# A nanobody interface on a bacterial coiled-coil protein

The target was a coiled coil domain-containing protein from Gammaproteobacteria, possibly a single domain of it. Its binding site was helical and rich in acidic side chains, interspersed with lysines, asparagines and small nonpolar patches.

Target sequence: MDNKDAFEKKHEAKIEEMKAEIDRLKAKAKQSEAESEIKYEEKINELEALKDDAENKLEEVKKSSKDAWSDVSKGLESATESLSTALKSASQQFKK

Starting nanobody (VHH) sequence: EVQLVESGGGVVQPGGSLRLSCAASGFTSSIHSMYWYRQAAGIERELIARIGLFGGTDYVDSVKGRFTISRDNSENTMYLQMNSLRAEDTGLYYCAKPGLDPATGRIALIWGQGTLVTVSS

Here is the predicted structure of the unmutated complex.
Amino acid sequence: MDNKDAFEKKHEAKIEEMKAEIDRLKAKAKQSEAESEIKYEEKINELEALKDDAENKLEEVKKSSKDAWSDVSKGLESATESLSTALKSASQQFKK
Amino acid sequence: EVQLVESGGGVVQPGGSLRLSCAASGFTSSIHSMYWYRQAAGIERELIARIGLFGGTDYVDSVKGRFTISRDNSENTMYLQMNSLRAEDTGLYYCAKPGLDPATGRIALIWGQGTLVTVSS
């Protein structure tokens, strides 16, 4: 397994883990009282947008050549970090 | 990169109906809030309908009872059924959803290019 393949698999696994956590937060939000639902909806929309960005950047890395993938890899690292940070913040707000 | 593409606009007589579609393209499986806006000439875009993350819908008073927003999550497509159309409904109709703005890095609404609806008396 080359460095590109390892990078792809690492970030793909991170995204899948965070997607599962977003799904758990959605289930909690659906159970909430109506007055709280708007705040939760806005936060979940944010998380979904960040996840979409990370998934798109993973696809860019997958499509790039072995000679050029390092140029796009920083975008994926930044996107997964932004999602991770937003997810930690949302988890605090939702009170596990 | 997610792109929104509206379709279904056209020319209709007053009292007529149109069904607009908004398809999201790109690599995404997300379910999220979505919005319809319209813009008449010389006026700012106005929100006319929204469908929330959990399926709740809201409408501005001027379209309530005449327009129905819906979503098919399996096709990643949102619809606006427009009945009993009036001349004042003429305008460019946009769909929108939350997304990452690549220019600022912040979450903002992303927009389609719009579909023109003309109600001609």

Residues are numbered sequentially along each chain, without an antibody numbering scheme. The site covered target K26, A29, K30 and E37 and a helical face running from E41 to E59, and all three binder loops (CDR1, CDR2 and CDR3) reached it.

All structures and outcomes here were computationally predicted, not measured. Each design was made from the best one so far, called the reference, and compared with it.

## Nonpolar contacts and the CDR1 serines

In the starting binder, L53N+L100N was predicted to reduce binding. Binder L53 had rested against target E41 and I44, with a backbone hydrogen bond to E41, while binder L100 lay against target D53. The variant could not be placed reliably on the target. Losing nonpolar surface may have been the cost, but neither substitution was tested alone.

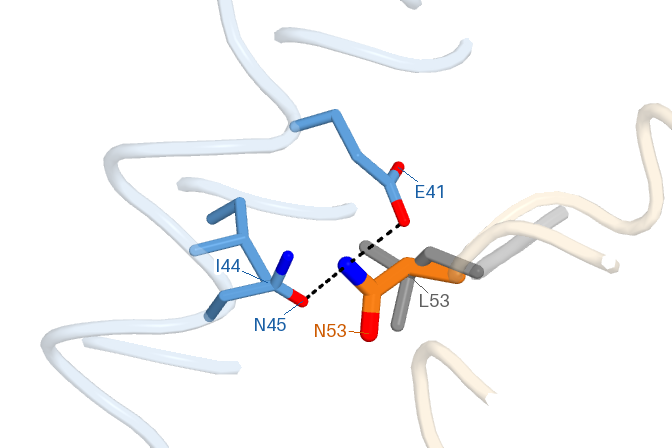
L53N beside target E41, I44 and N45, with the old side chain in gray, the new one in orange and target residues in blue. Here and below, any dashes link polar atoms that lie close in one sampled model; only those that persist from model to model count as bonds in the text.

For S29M+I107T, predicted affinity fell far below the reference. Binder S29 had only grazed target K19 and D52, whereas binder I107 had packed against target E46 and L50. No dependable binding geometry emerged. Either the bulkier methionine or a polar threonine beside the target's leucine could have been responsible.

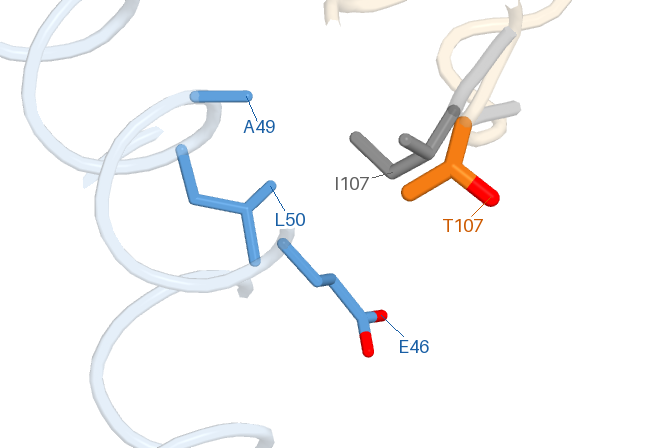
I107T with target E46, A49 and L50.

Under S30G, the modelled interaction was essentially unaffected, and the reference stayed. The serine had hydrogen-bonded to target E48, K51 and D52, while glycine kept only faint contact with E48 and K51. Neighbouring binder S29 gained a hydrogen bond to target K51, which may have offset the loss.

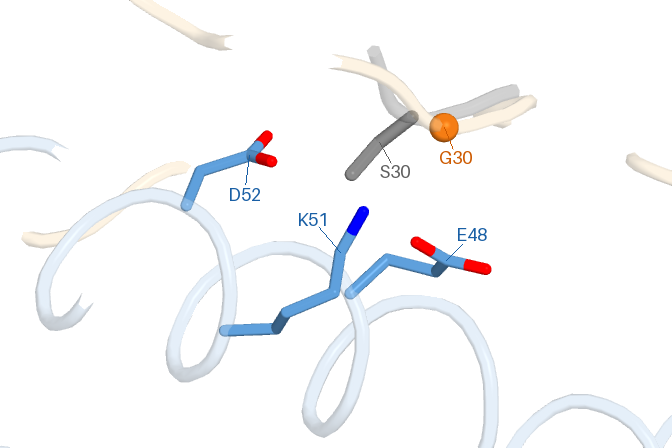
S30G with target E48, K51 and D52.

## CDR3 beside target A49 and D53

G99Y yielded a far looser predicted binder. The glycine had made glancing contact with target A49, and with tyrosine the complex could not be modelled with confidence. A large ring may not have fitted so near the helix, or the loop may have needed glycine's backbone freedom.

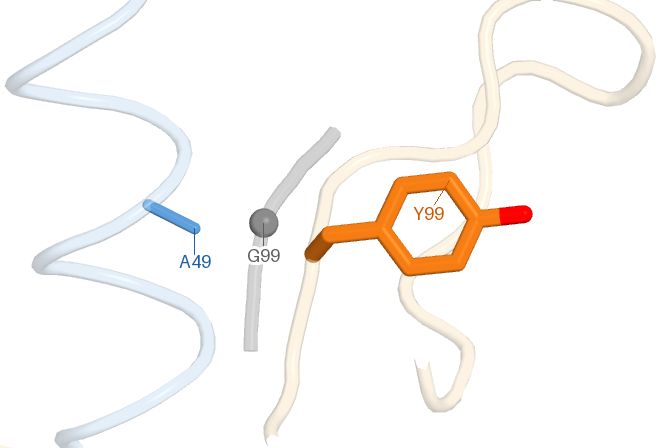
G99Y with target A49.

In this binder, L100Y did not appreciably alter predicted binding and was not kept. Tyrosine lay against target D53 just as leucine had, so its ring and hydroxyl apparently added little.

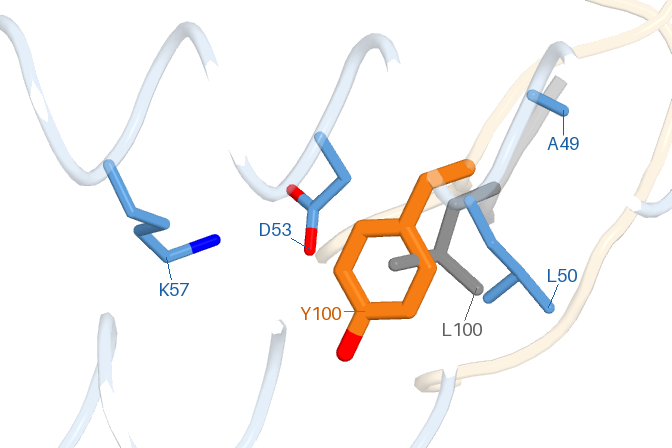
L100Y with target A49, L50, D53 and K57.

## The helical face from target E41 to D53

Predicted affinity with H32T improved on the reference. In CDR1, histidine had merely brushed target N45, whereas threonine packed against target E48, and binder T28 gained a hydrogen bond to target E55. The compact, branched side chain may have let the loop settle better against the helix. This design became the reference.

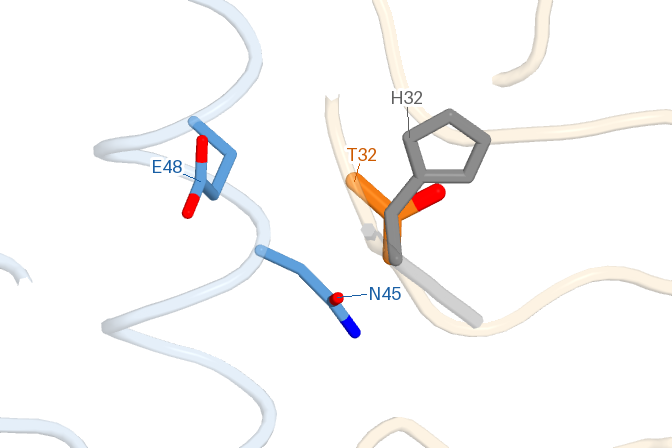
H32T with target N45 and E48.

Under R50N+G52D, the modelled interaction was strongly disfavoured. In CDR2, R50 had formed a salt bridge with target E41, and binder G52 had lightly touched the same glutamate. The variant had no reliable placement. Removing a positive charge and adding a negative one beside E41 plausibly turned attraction into repulsion, though the two effects were not separated.

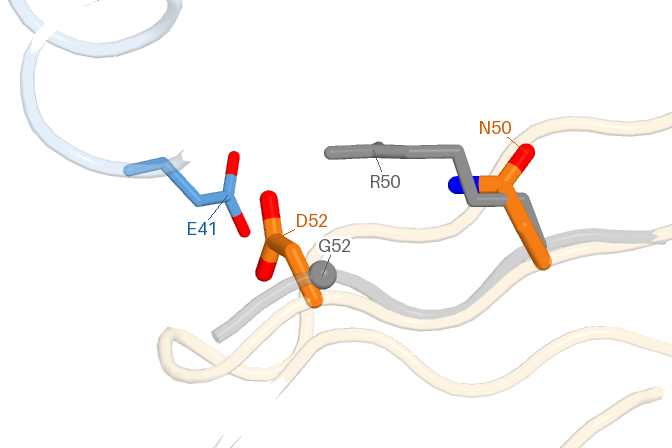
R50N+G52D laid onto the earlier design's pose, with target E41.

L100H gave a binder predicted to be about equivalent to the reference, which was retained. Histidine kept the packing against target D53 and added a hydrogen bond to it. Such a bond may gain little when water can satisfy both partners equally well.

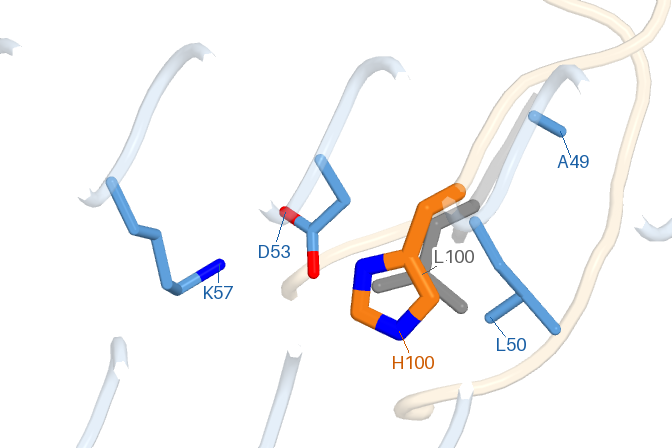
L100H with target A49, L50, D53 and K57.

S33Y sharply reduced predicted binding. This CDR1 serine had hydrogen-bonded to target E41 and N45, with a backbone hydrogen bond to N45 as well. With tyrosine, the binder's position became uncertain. The ring was probably too large for a place where a short side chain already reached its partners.

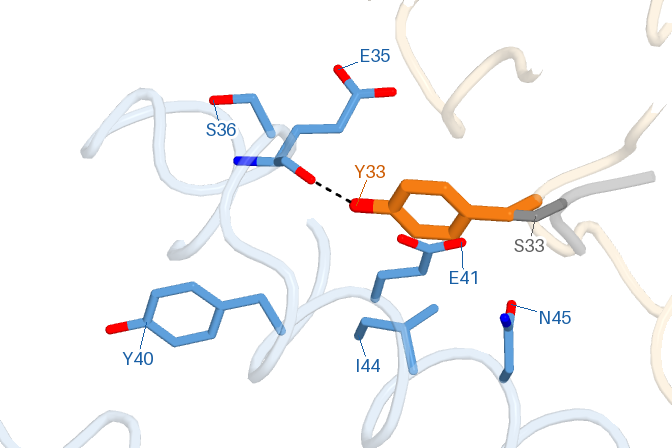
S33Y with target E35, S36, Y40, E41, I44 and N45.

With K97H, computed affinity declined from the reference. Binder K97, at the base of CDR3, had formed a salt bridge with target D52. Histidine held no consistent target contact, and the hydrogen bond from binder T28 to target E55 also disappeared. Being shorter and mostly uncharged, histidine presumably could not replace the lysine.

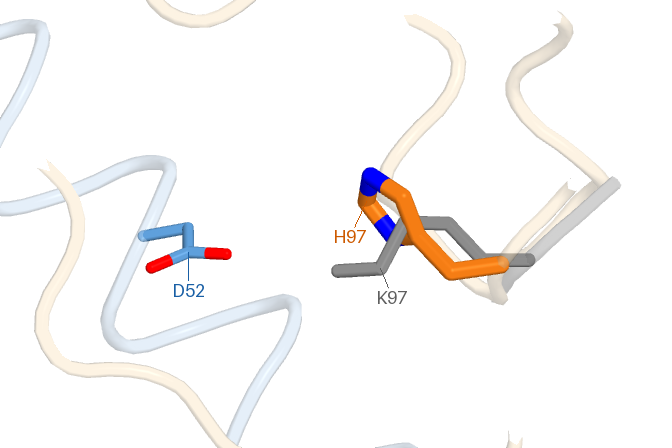
K97H with target D52.

## CDR2 and neighbouring CDR1

Under T32H+F54T, interaction with the target was predicted to be heavily disfavoured. Binder T32 had packed against target E48, and binder F54 had covered target A29, K30 and E37. No trustworthy arrangement was found for the variant. Histidine had already ranked below threonine at position 32, so the decline could not be assigned wholly to losing the aromatic ring.

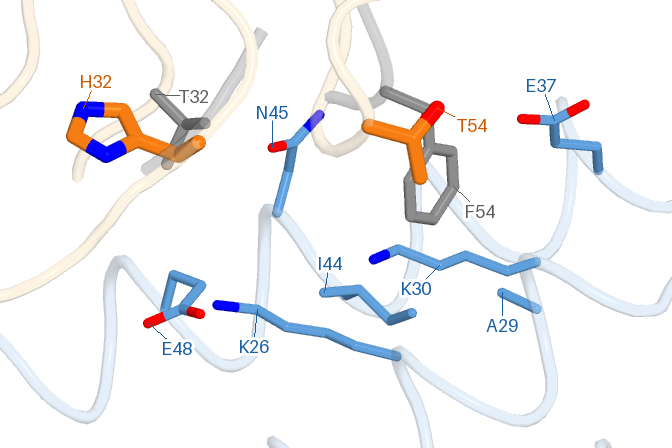
T32H+F54T with target K26, A29, K30, E37, I44, N45 and E48.

R50I+F54K produced a much looser binder in the prediction, with no well-defined complex. It removed both the arginine that paired with target E41 and the ring that lay over target A29, K30 and E37. The new lysine might also have been repelled by target K30, but each substitution's share remained unknown.

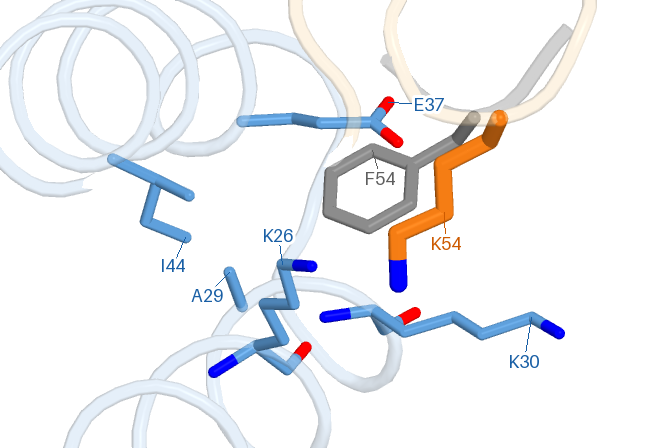
F54K laid onto the earlier design's pose, with target K26, A29, K30, E37 and I44.

## CDR3 from K97 to L100

In this binder, K97V greatly reduced predicted binding. Valine could not make the lysine's salt bridge to target D52, and the variant's docking was unresolved. Together with K97H, this suggested that the position needed a long, positively charged side chain.

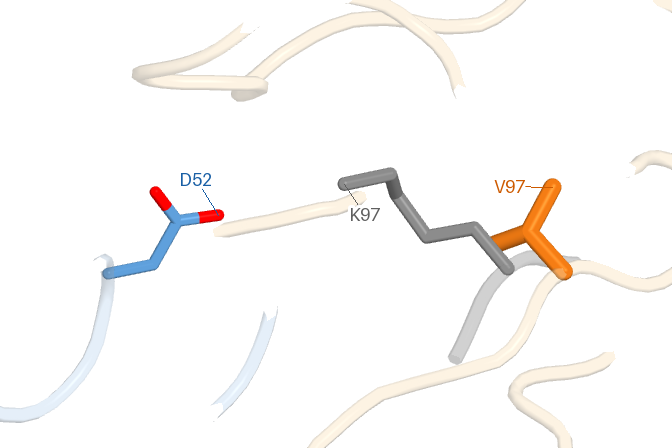
K97V with target D52.

Expected affinity for G99R dropped far below the reference. Arginine only skimmed target A49 and N56, much as glycine had skimmed A49, and binder T32 gained packing against target N45. These contacts did not explain the drop. Since tyrosine had also fared badly, a need for glycine's small size or flexibility seemed likely.

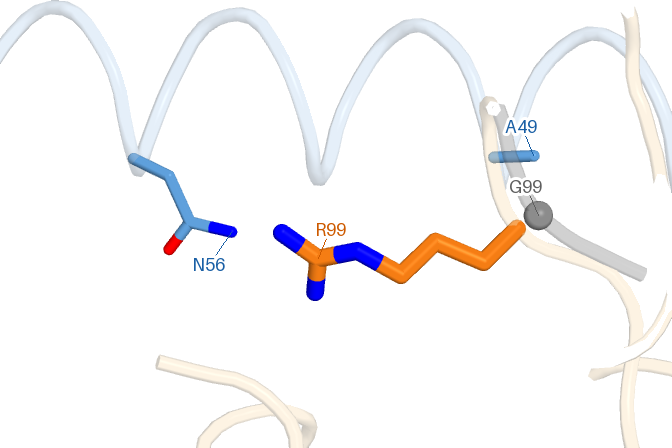
G99R with target A49 and N56.

Under L100W, the computed interaction was about the same, and leucine was kept. Tryptophan reached target L50 as well as D53, while binder T28 lost its hydrogen bond to target E55. The changes may have cancelled, or both may have been minor, in line with this position's tolerance of other rings.

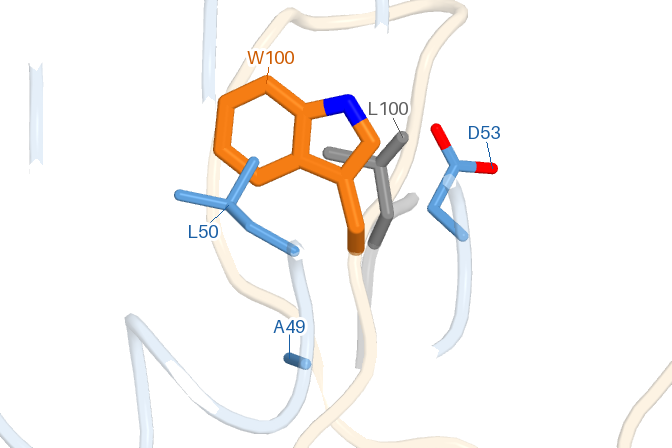
L100W with target A49, L50 and D53.

## Loop contacts from target E41 to N56

R50Y, applied alone, yielded a far looser predicted binder. Tyrosine offered no charge to pair with target E41, and the binder could not be confidently positioned. This isolated the importance of R50, previously changed only in pairs, and pointed to its salt bridge as the likely reason.

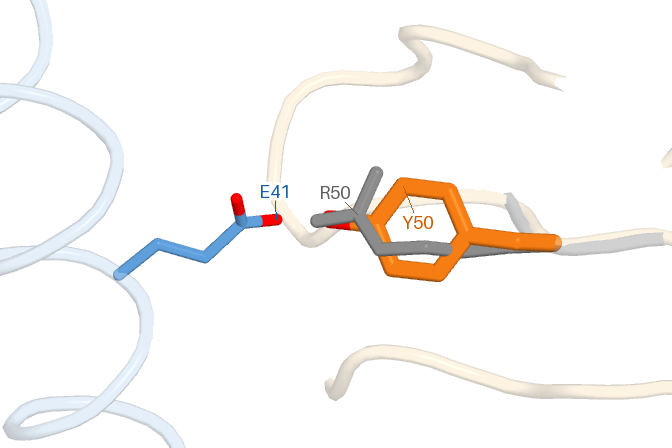
R50Y laid onto the earlier design's pose, with target E41.

T32L reduced modelled binding. Leucine packed against target E48 as threonine had, so that contact alone did not account for the difference. With both leucine and histidine ranked below threonine, the position appeared to prefer a small side chain, perhaps one with a hydroxyl.

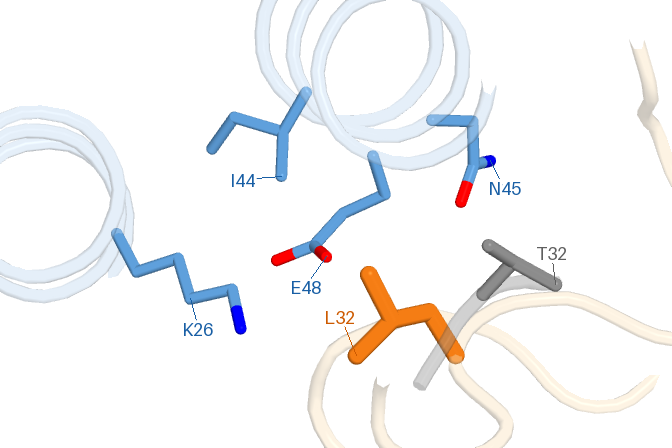
T32L with target K26, I44, N45 and E48.

With I107V, predicted affinity rose above the reference. In CDR3, valine met the same target residues as isoleucine, namely E46, A49 and L50, leaving the gain unexplained by contacts. Being one carbon smaller, it may have fitted more easily while staying nonpolar. It was carried forward with H32T in the new reference.

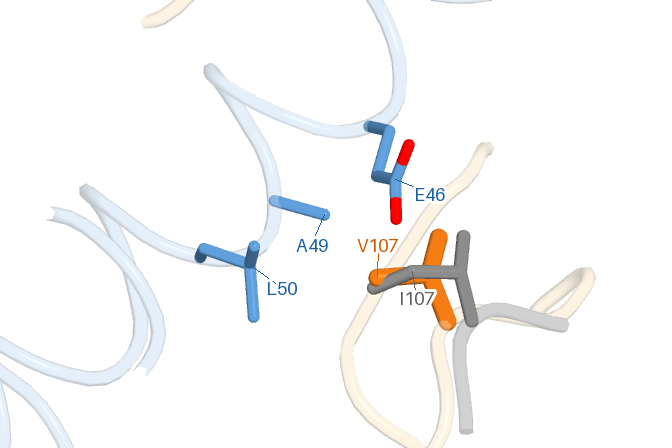
I107V with target E46, A49 and L50.

Under T28R+L100V, the modelled interaction was favoured, and both substitutions were kept. Binder T28 had hydrogen-bonded to target D52 and rested against E55. Arginine lay along target D52, E55 and N56 and hydrogen-bonded to N56. Binder V100 packed against target A49 and L50 in addition to the leucine's partner, D53. Positive charge near an acidic patch and closer nonpolar packing were both plausible benefits, but neither substitution was isolated.

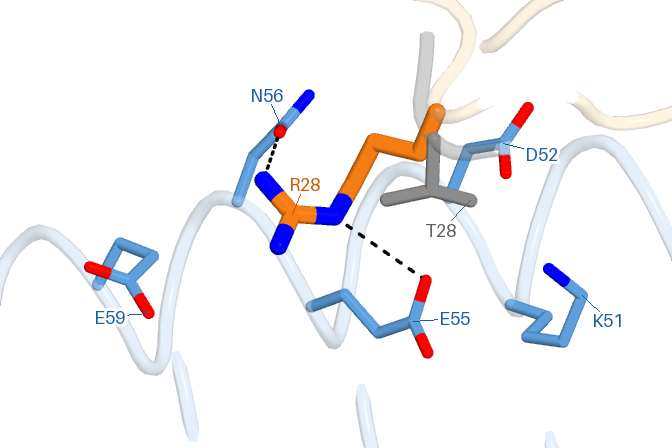
T28R with target K51, D52, E55, N56 and E59.

## The whole interface

The best design overall carried T28R+H32T+L100V+I107V. Its predicted binding ranked far above that of the start, and its modelled interface was moderately confident.

Final sequence: EVQLVESGGGVVQPGGSLRLSCAASGFRSSITSMYWYRQAAGIERELIARIGLFGGTDYVDSVKGRFTISRDNSENTMYLQMNSLRAEDTGLYYCAKPGVDPATGRVALIWGQGTLVTVSS

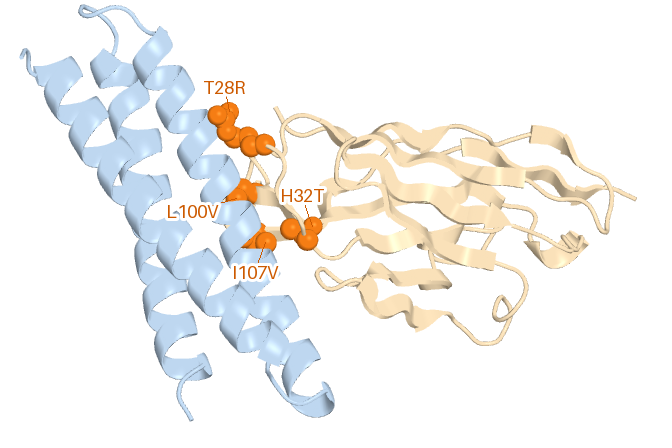
The whole final complex, with the target in pale blue, the binder in pale orange and side chains that differ from the start as orange spheres.

The predictions favoured positive charge facing the target's acidic helix. The clearest case was binder R50, paired with target E41. Binder K97 was also preferred to both replacements, although its salt bridge to target D52 was not among the final design's main contacts. Binder R28, beside target D52, E55 and N56, fitted the same pattern but was supported only together with V100.

Close to the helix, they favoured small binder residues: T32 against target N45 and E48, S33 hydrogen-bonded to N45, and glycine at 99. Nonpolar packing came from binder V107 and V100 around target A49 and L50, binder L53 on target I44, and binder F54 over target A29, K30 and E37. The case for L53 and F54 rested on their contacts and on paired substitutions.

The changes to avoid, by these predictions, were removing the charge at binder position 50 or 97 and adding bulk at 32, 33 or 99. Less certainly, they included polar replacements at 53, 54 or 107 and an acid at 52. Position 30 tolerated glycine and position 100 tolerated aromatic rings, but neither change improved predicted binding.